Side-chain requirements of a nanobody interface with TusA

The target was the sulfurtransferase TusA from Pseudovibrio. Its site comprised a cysteine-bearing loop and the adjoining helical surface, where hydrophobic side chains lay beside basic ones. All structures and effects on binding described here came from computational prediction, and none was measured in a laboratory.

The target sequence was: MEDTNILDLRGLNCPLPVMKTRKHLKRMAKGEQLVVKATDPMSAIDIPHMCQQDGHVLIENKMVGDVRQFKIEC

The starting binder, a nanobody of 118 residues, was: EVQLVESGGGLVQPGGSLTLSCAASGFTSSDYLDAWYRQAPGKKRELVAAIDTDGDTLYMDSVKGRFTISRDNAKNSVYLQMNSLRAEDTAVYYCARADLSGNGIMSWGQGTLVTVSS

In silico complex, binder last:
């Protein structure tokens, strides 16, 4: 089984999704990938902005039902 | 349980400065987030700035370069230095703390009013 880094942040409100994501990414090696699930509408703005600011690659940003799902390469 | 007590609000002229303080007591988690939110009349409460125990910060775009969040671990306190204040900064400012190691339950202060008026 591929060891997937998954961070479930559903139900958490701004700024928790972006701050927990940033903190998790700091612990990851370059090239590793993180999947993030969030329901707070501000995550659609904050997480892409954080990726750009901190130099991470946002691979995927999509809605799956009511959940926004990101894939981020450190 | 944690109690948060804000102070430092008041009336200030445009271009002025003000420092908000938030003293925390009763907290037991070692991994948390402190944040300042604000709520202007008729508007949603919105994030202003946040800081975690690693020192990582987040600011809303409209306050970047003017506001600085900081913390004093010895005093279990968080601060918001507000410079170059504008009328649109008028709001009730709330301190909040969330447990980053848990499910993110927020504790809130009572709020302190900041009025920016000439």
């Amino acid at each position: 089984m591929e060891d997937t880094n998954i961070l479930d942040l559903r139900g958490l409100n701004c700024p928790l999704p972006v701050m927990k994501t940033r903190k998790h990414l700091k612990r990851m090696a370059k090239g590793e990938q993180l999947v993030v699930k969030a329901t707070d509408p501000m995550s659609a703005i904050d997480i892409p902005h954080m990726c750009q600011q901190d130099g991470h690659v946002l691979i995927e940003n999509k809605m799956v039902g009511d959940v926004r799902q990101f894939k981020i390469e450190c | 349980e944690v109690q948060l007590v804000e102070s430092g609000g008041g009336l200030v002229q445009p271009g002025g400065s003000l420092t908000l303080s938030c003293a925390a007591s009763g907290f037991t988690s070692s991994d948390y987030l402190d944040a300042w939110y604000r709520q202007a009349p008729g508007k949603k409460r919105e994030l202003v700035a946040a800081i975690d125990t690693d020192g990582d910060t987040l600011y809303m775009d409209s306050v970047k370069g003017r506001f600085t969040i900081s913390r004093d671990n010895a005093k279990n306190s968080v601060y918001l230095q507000m410079n170059s204040l504008r009328a649109e900064d008028t709001a009730v400012y709330y301190c909040a703390r969330a447990d980053l190691s848990g499910n993110g339950i927020m504790s809130w202060g009572q709020g302190t009013l900041v009025t920016v008026s000439s």

Residues were numbered sequentially along each chain, without an antibody numbering scheme. In the starting model, binder residues Leu33, Leu47 and Ala50 surrounded target Pro15, while Leu33, Asp52 and Leu58 rested against target Met19. The binder's Tyr37 hydrogen-bonded to the backbone of target Cys14, and its Asp31 and Asp56 formed salt bridges with target Lys23 and Lys26, respectively. Each mutant was made from, and compared with, the best design so far.

The first mutant changed aspartate 34 to glutamate in CDR1 and leucine 58 to glutamate in CDR2, and was predicted to bind less avidly. Asp34 had made no steady contact, whereas Leu58 had covered target Val18 and Met19. A carboxylate may have suited that hydrophobic patch poorly, but the mutant could not be placed reliably, and neither mutation was kept.

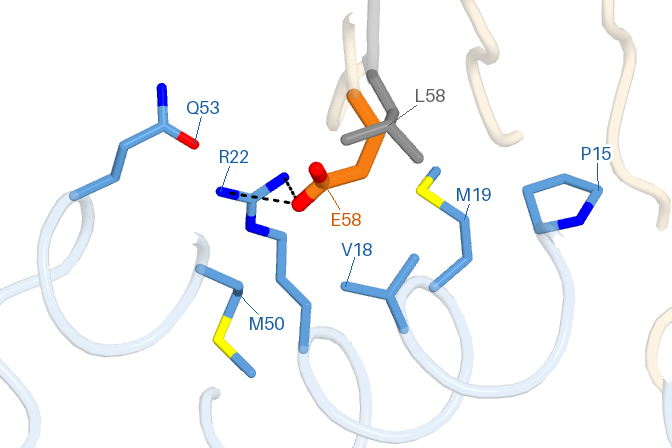
Leucine 58 to glutamate near target Val18, Met19 and Arg22, with the old side chain in gray, the new one in orange and target residues in blue. Each close-up shows one of several predicted models, with close polar atoms joined by dashes; some don't hold up in repeat predictions, and the text doesn't count them.

With leucine 33 changed to alanine in CDR1 and glycine 104 to serine in CDR3, the modelled binder appeared to bind far more tightly. Leu33 had touched target Pro15 and Met19, while Ala33 lay against Pro15 and Leu16. Gly104 had only grazed target Leu16, but Ser104 packed against target Asn13 and hydrogen-bonded to it. The binder shifted, bringing its Ala35 onto target Pro15 and its Tyr37 against target Cys14 and Met42, although Asp31 lost its salt bridge and Tyr37 its earlier hydrogen bond. A smaller side chain and a new hydroxyl may together have allowed closer seating, but their contributions could not be separated. Both mutations were carried forward.

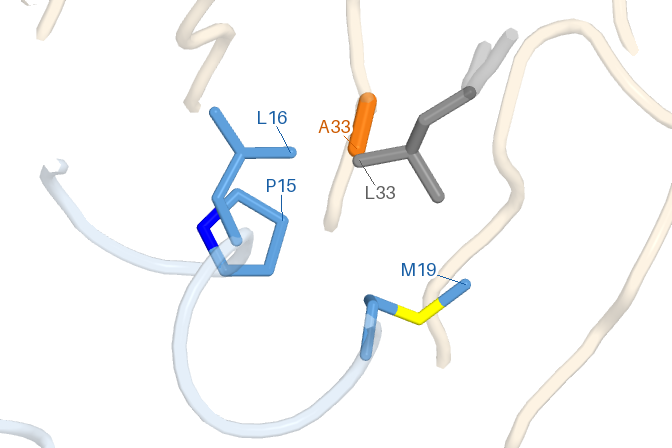
Leucine 33 to alanine, with target Pro15, Leu16 and Met19.

Changing alanine 33 to tryptophan and, in CDR3, alanine 98 to phenylalanine greatly weakened predicted binding. The alanines had fitted against target Asn13, Pro15 and Leu16, and no dependable arrangement emerged after their replacement. There was probably too little room for two aromatic side chains.

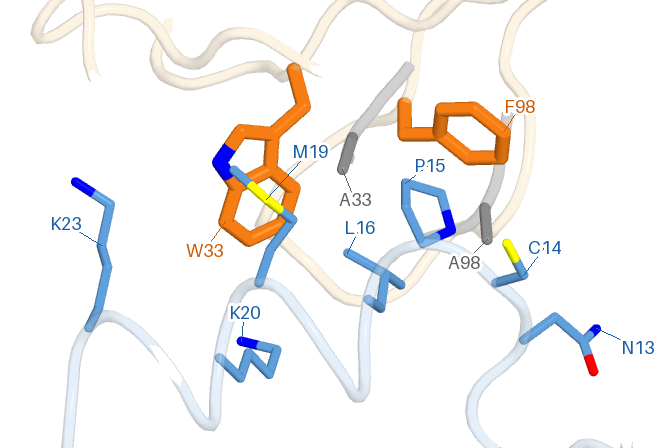
Alanine 33 to tryptophan and alanine 98 to phenylalanine, near target Asn13, Pro15, Leu16 and Met19.

The computed interface was plausibly much less stable after mutation of asparagine 103 to glycine and methionine 106 to tryptophan, both in CDR3. Asn103 had brushed target Asn13, and Met106 had rested on target Cys14. Added loop flexibility or a bulky indole could have disturbed this region, but the mutant's position was too uncertain to tell.

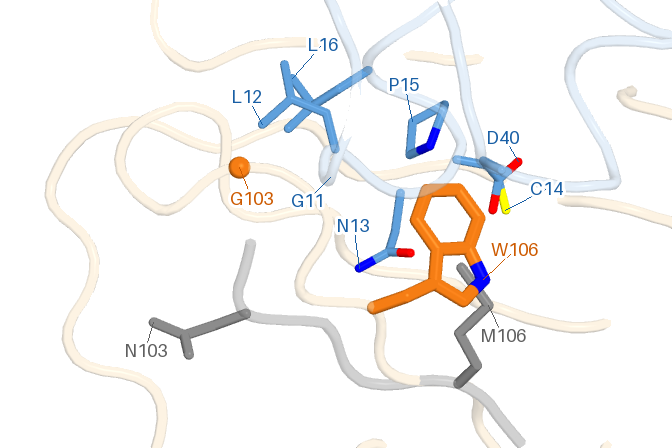
Methionine 106 to tryptophan and asparagine 103 to glycine, overlaid on the earlier pose near target Asn13, Cys14 and Pro15.

With leucine 58 changed to glutamate alone, the binder was expected to bind about as avidly as before. Glu58 preserved the packing against target Met19 and Arg22 and added a salt bridge to the arginine. However, binder Thr57 and Tyr59 lost their backbone hydrogen bonds to target Arg22 and Gln53. The gains and losses may have cancelled, and leucine was retained.

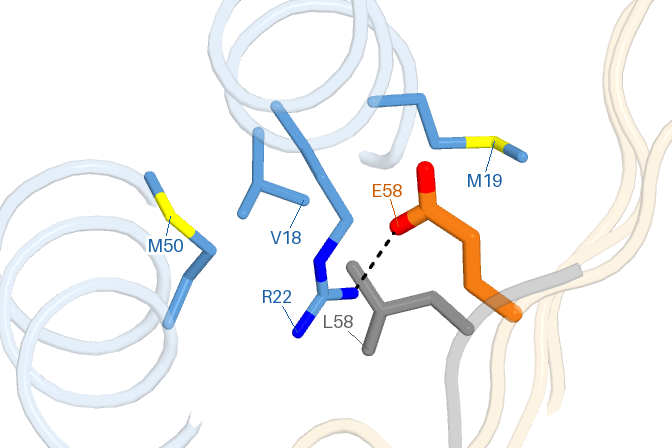
Leucine 58 to glutamate, with target Val18, Met19, Arg22 and Met50.

With alanine 35 changed to leucine in CDR1 and tyrosine 59 to asparagine in CDR2, the binder appeared in the prediction to bind far less tightly. Leu35 still met target Pro15, and Asn59 made backbone hydrogen bonds to target His49 as well as Gln53. Yet the binder moved, gaining salt bridges to target Lys23 and Lys26 while its Ala33 left target Pro15 and Leu16. The larger residue at 35 may have levered it out of a close fit.

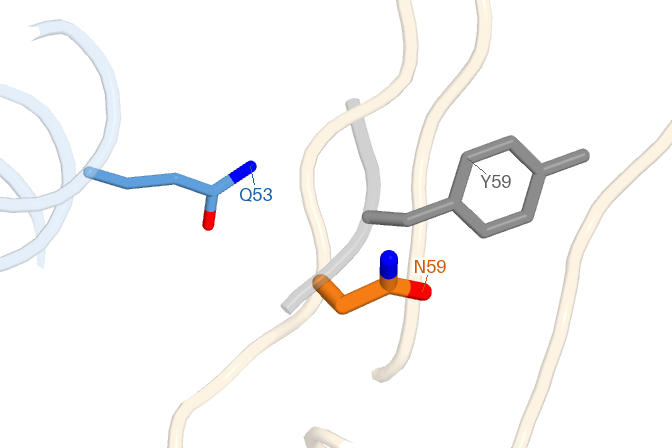
Tyrosine 59 to asparagine, with target Gln53.

Mutating alanine 98 to asparagine sharply weakened computed binding. Asn98 kept the contacts with target Asn13 and Leu16 and added a hydrogen bond to the Cys14 backbone. Nearby, binder Leu100 and Ser104 ceased to pack against target Leu16 and Asn13, respectively. The new bond apparently did not repay the disturbance to the rest of CDR3.

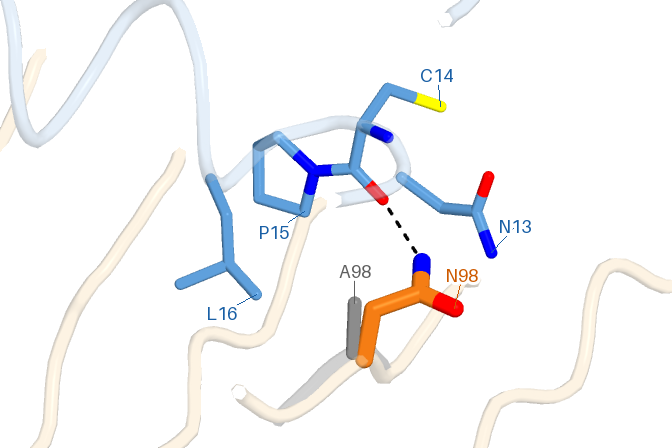
Alanine 98 to asparagine, with target Asn13, Cys14, Pro15 and Leu16.

After mutation of alanine 50 to serine in CDR2, the modelled interface was plausibly far less stable. Ala50 had sat against target Pro15 and Met19, whereas Ser50 only skimmed Met19 and Arg22. The pose changed, and binder Ala33 and Ala35 both lost target Pro15. A hydroxyl is costly to bury without a partner, which may explain so large an effect from so small a change.

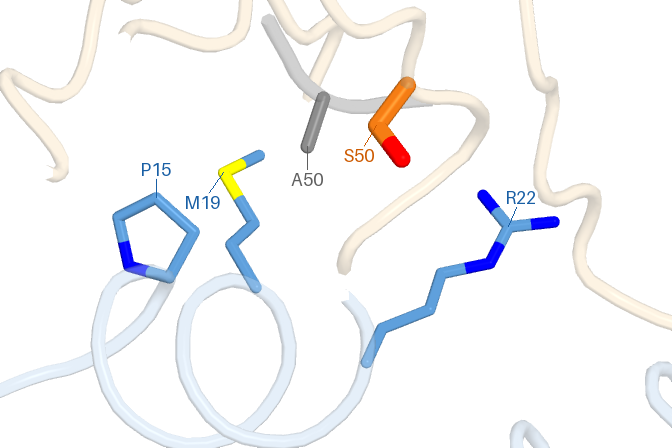
Alanine 50 to serine, with target Pro15, Met19 and Arg22.

With alanine 35 changed to phenylalanine and CDR3 leucine 100 to valine, the binder was predicted to bind much less avidly. The original residues had contacted target Pro15 and Leu16, respectively, and the mutant had no well-defined placement. Crowding at the proline or a shorter reach toward the leucine could have been responsible.

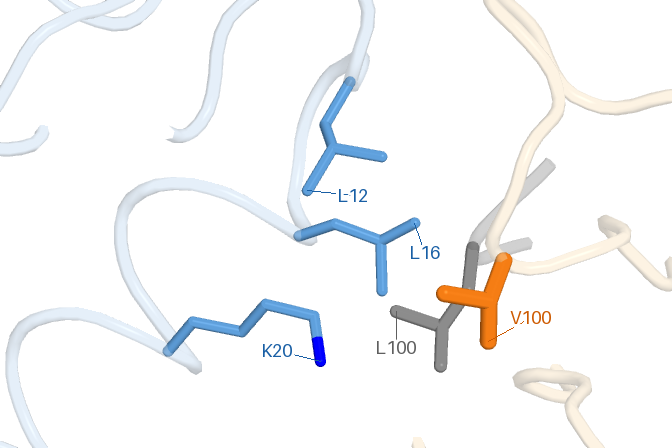
Leucine 100 to valine, with target Leu12, Leu16 and Lys20.

With aspartate 34 changed to methionine, the modelled binder appeared to bind far less tightly. Asp34 had scarcely touched target Pro15, and the mutant gave no trustworthy complex, so direct contacts did not explain the loss.

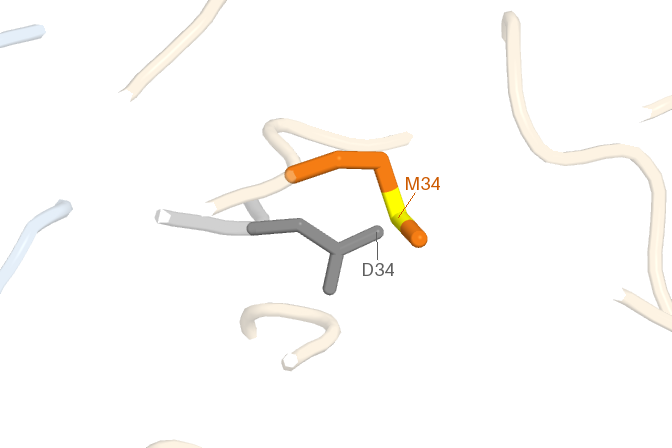
Aspartate 34 to methionine, with no target residue close enough to be drawn.

Changing asparagine 103 to serine weakened predicted binding. The marginal contact with target Asn13 disappeared, and neighbouring binder Ser104 also stopped packing against that residue. Asn103 may therefore have helped to position its neighbour, and it was retained.

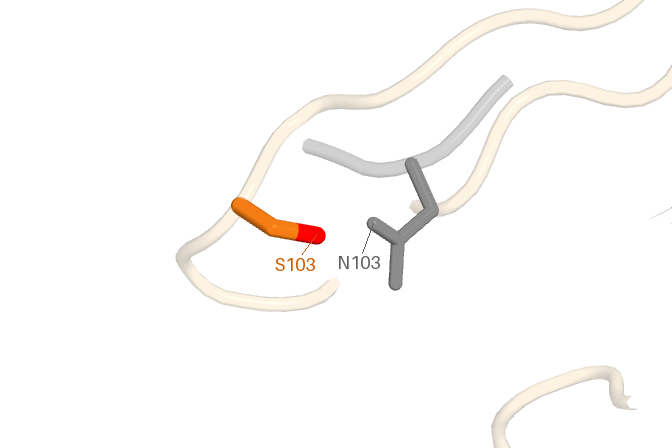
Asparagine 103 to serine, with the old binder overlaid on the new pose and no target residue near enough to draw.

The computed interface was plausibly more stable after mutation of aspartate 34 to glutamate alone. Glu34 touched target Pro15 as lightly as aspartate had, but binder Tyr37 gained packing against target Asp46, and binder Met60 against target Gln53. The benefit thus seemed indirect, and the contrast with methionine suggested that keeping the carboxylate mattered. This mutation, earlier part of an unsuccessful pair in the starting design, was carried forward with Ala33 and Ser104.

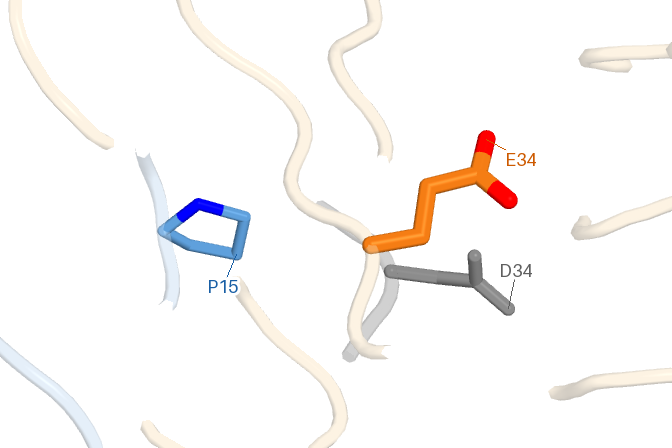
Aspartate 34 to glutamate, with target Pro15.

With alanine 33 returned to leucine and leucine 58 changed to arginine, the binder was expected to bind far less avidly. Ala33 had lain against target Pro15 and Leu16, and Leu58 against target Met19 and Arg22. The mutant could not be positioned with confidence. Restored bulk at 33 and a positive charge facing the target's arginine were both possible causes.

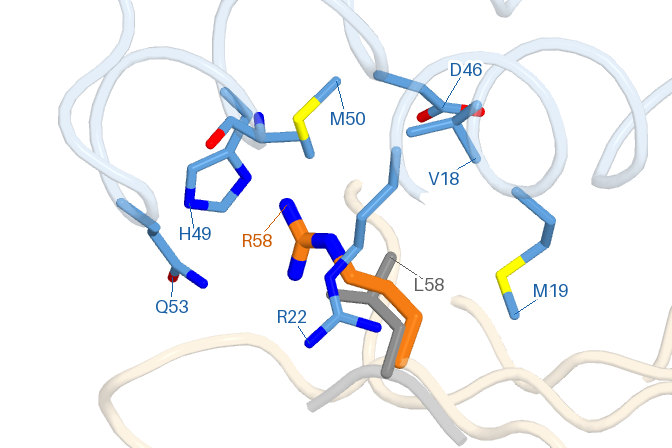
Leucine 58 to arginine, overlaid on the earlier pose near target Val18, Met19 and Arg22.

With alanine 50 changed to leucine and isoleucine 51 to histidine in CDR2, the binder appeared in the model to bind much less tightly. Leu50 still reached target Pro15 and Met19, while His51 lost the isoleucine's faint contact with Met19. The binder shifted, separating its Ala33 from target Pro15 and Leu16 and its Leu58 from target Met19. Leu50 may have acted as a wedge, although its effect was not isolated.

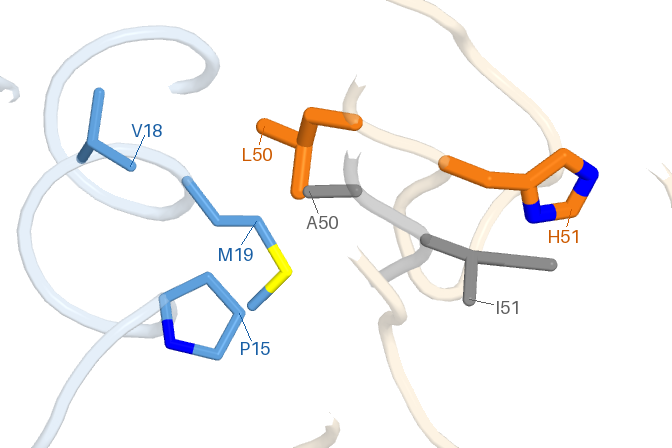
Alanine 50 to leucine and isoleucine 51 to histidine, with target Pro15, Val18 and Met19.

Mutating leucine 58 to glutamate, now in the design carrying Ala33, Glu34 and Ser104, greatly weakened predicted binding. Glu58 again kept its packing and formed a salt bridge with target Arg22, and binder Thr57 and Tyr59 again lost their backbone hydrogen bonds. This time binder Met60 also lost contact with target His49. That difference hardly accounted for the size of the drop, but the result showed that a mutation neutral in one design could be costly in a close relative.

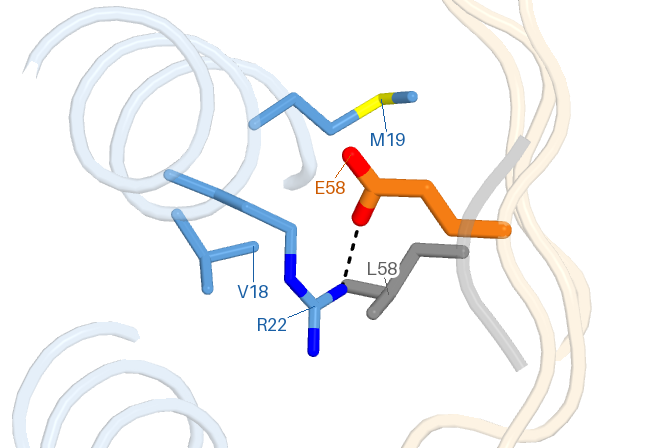
Leucine 58 to glutamate, with target Val18, Met19 and Arg22.

The modelled interface was plausibly much less stable after mutation of aspartate 52 to methionine in CDR2 and serine 104 to threonine. Asp52 had packed against target Met19 and paired with Lys23, while Ser104 had hydrogen-bonded to target Asn13. Methionine could not supply the charge, and threonine's extra methyl may have crowded the loop, but no reliable structure distinguished these effects.

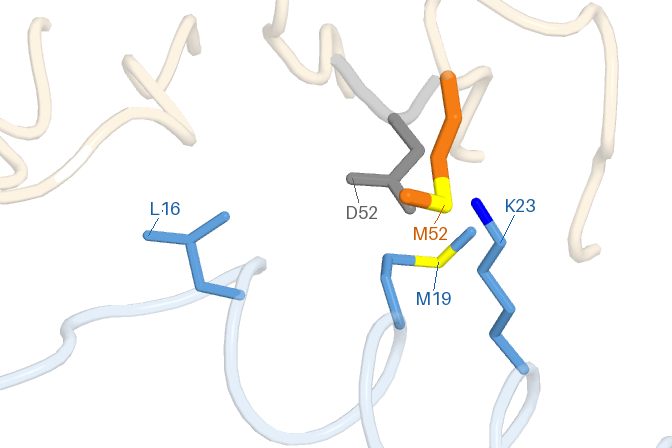
Aspartate 52 to methionine, with target Leu16, Met19 and Lys23.

With methionine 106 changed to tryptophan alone, the binder was predicted to bind far less avidly. Met106 had covered target Cys14, whereas Trp106 found no lasting contact. Binder Ala98 also lost target Asn13, and binder Leu100 lost target Leu16. The rigid indole probably could not occupy the space that the flexible methionine had filled.

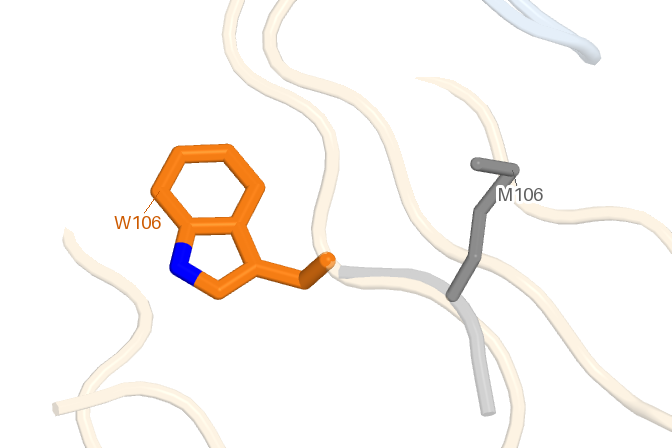
Methionine 106 to tryptophan, with the old binder overlaid on the new pose and no target residue within drawing distance.

With alanine 50 changed to tryptophan, the modelled binder appeared to bind much less tightly. No credible pose remained, presumably because the space against target Pro15 and Met19 accommodated a methyl group but not a fused ring system.

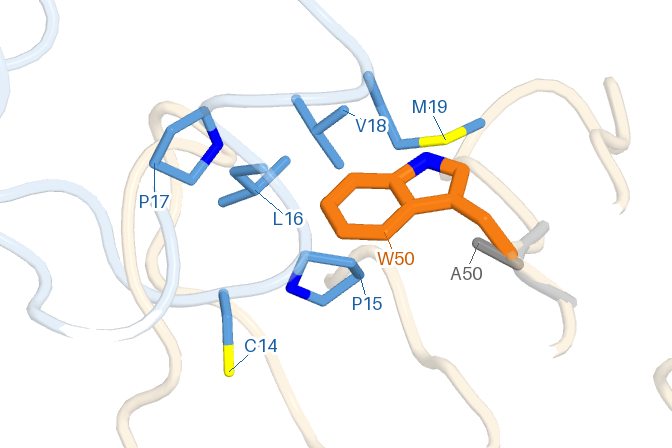
Alanine 50 to tryptophan, overlaid on the earlier pose near target Pro15, Val18 and Met19.

Changing aspartate 56 to asparagine and leucine 58 to threonine, both in CDR2, severely weakened computed binding. Asp56 had made only glancing contact with target Met19 and Lys23, while Leu58 had packed against Met19 and Arg22. The mutant's placement was unresolved. Losing a negative charge near a basic surface, shortening a hydrophobic side chain, or both may have contributed.

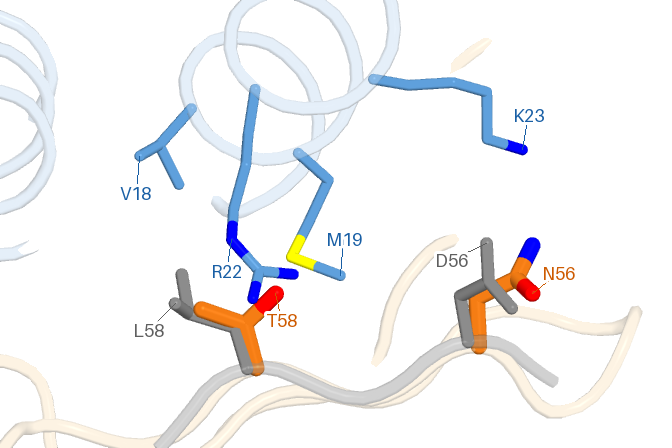
Leucine 58 to threonine and aspartate 56 to asparagine, overlaid on the earlier pose with target Val18, Met19, Arg22 and Lys23.

The best design overall combined leucine 33 to alanine, aspartate 34 to glutamate and glycine 104 to serine. It was predicted to bind far better than the starting nanobody, although its interface was modelled with only moderate confidence.

Its sequence was: EVQLVESGGGLVQPGGSLTLSCAASGFTSSDYAEAWYRQAPGKKRELVAAIDTDGDTLYMDSVKGRFTISRDNAKNSVYLQMNSLRAEDTAVYYCARADLSGNSIMSWGQGTLVTVSS

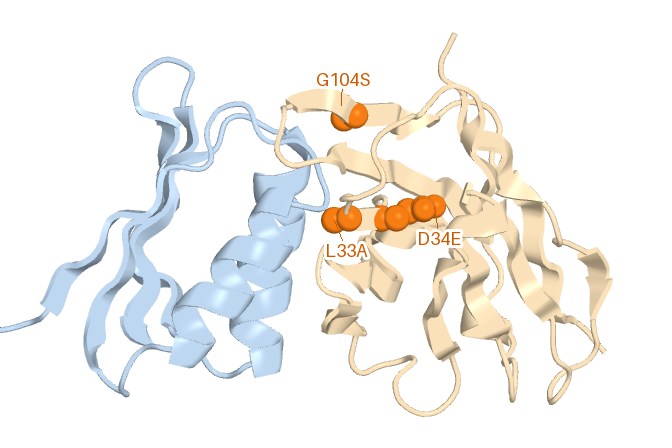
The final complex, with the target in pale blue, the binder in pale orange and the side chains that differ from the start as orange spheres.

Taken together, the predictions favored a binder that met target Pro15, Leu16 and Met19 with small nonpolar side chains, namely alanines at 33, 35, 50 and 98. Single mutations supported this directly at 50 and 98, whereas the evidence at 33 and 35 came from pairs. Longer hydrophobic binder residues surrounded this centre, with Leu58 against target Met19 and Arg22, Leu100 against target Leu16, and Met106 and the framework residues Tyr37 and Trp108 against target Cys14.

Around that packing, the favored design placed Ser104 to hydrogen-bond with target Asn13, Tyr37 to do so with target Asp46, and Asp52 and Asp54 to pair with target Lys23. Binder residues 57 to 61 added backbone hydrogen bonds to target Arg22 and Gln53, while Glu34 and Asn103 were preferred despite little direct contact. The predictions argued against added bulk or polarity at the central alanines, tryptophan at 106, methionine at 34, and any new salt bridge or hydrogen bond obtained at the expense of the surrounding fit.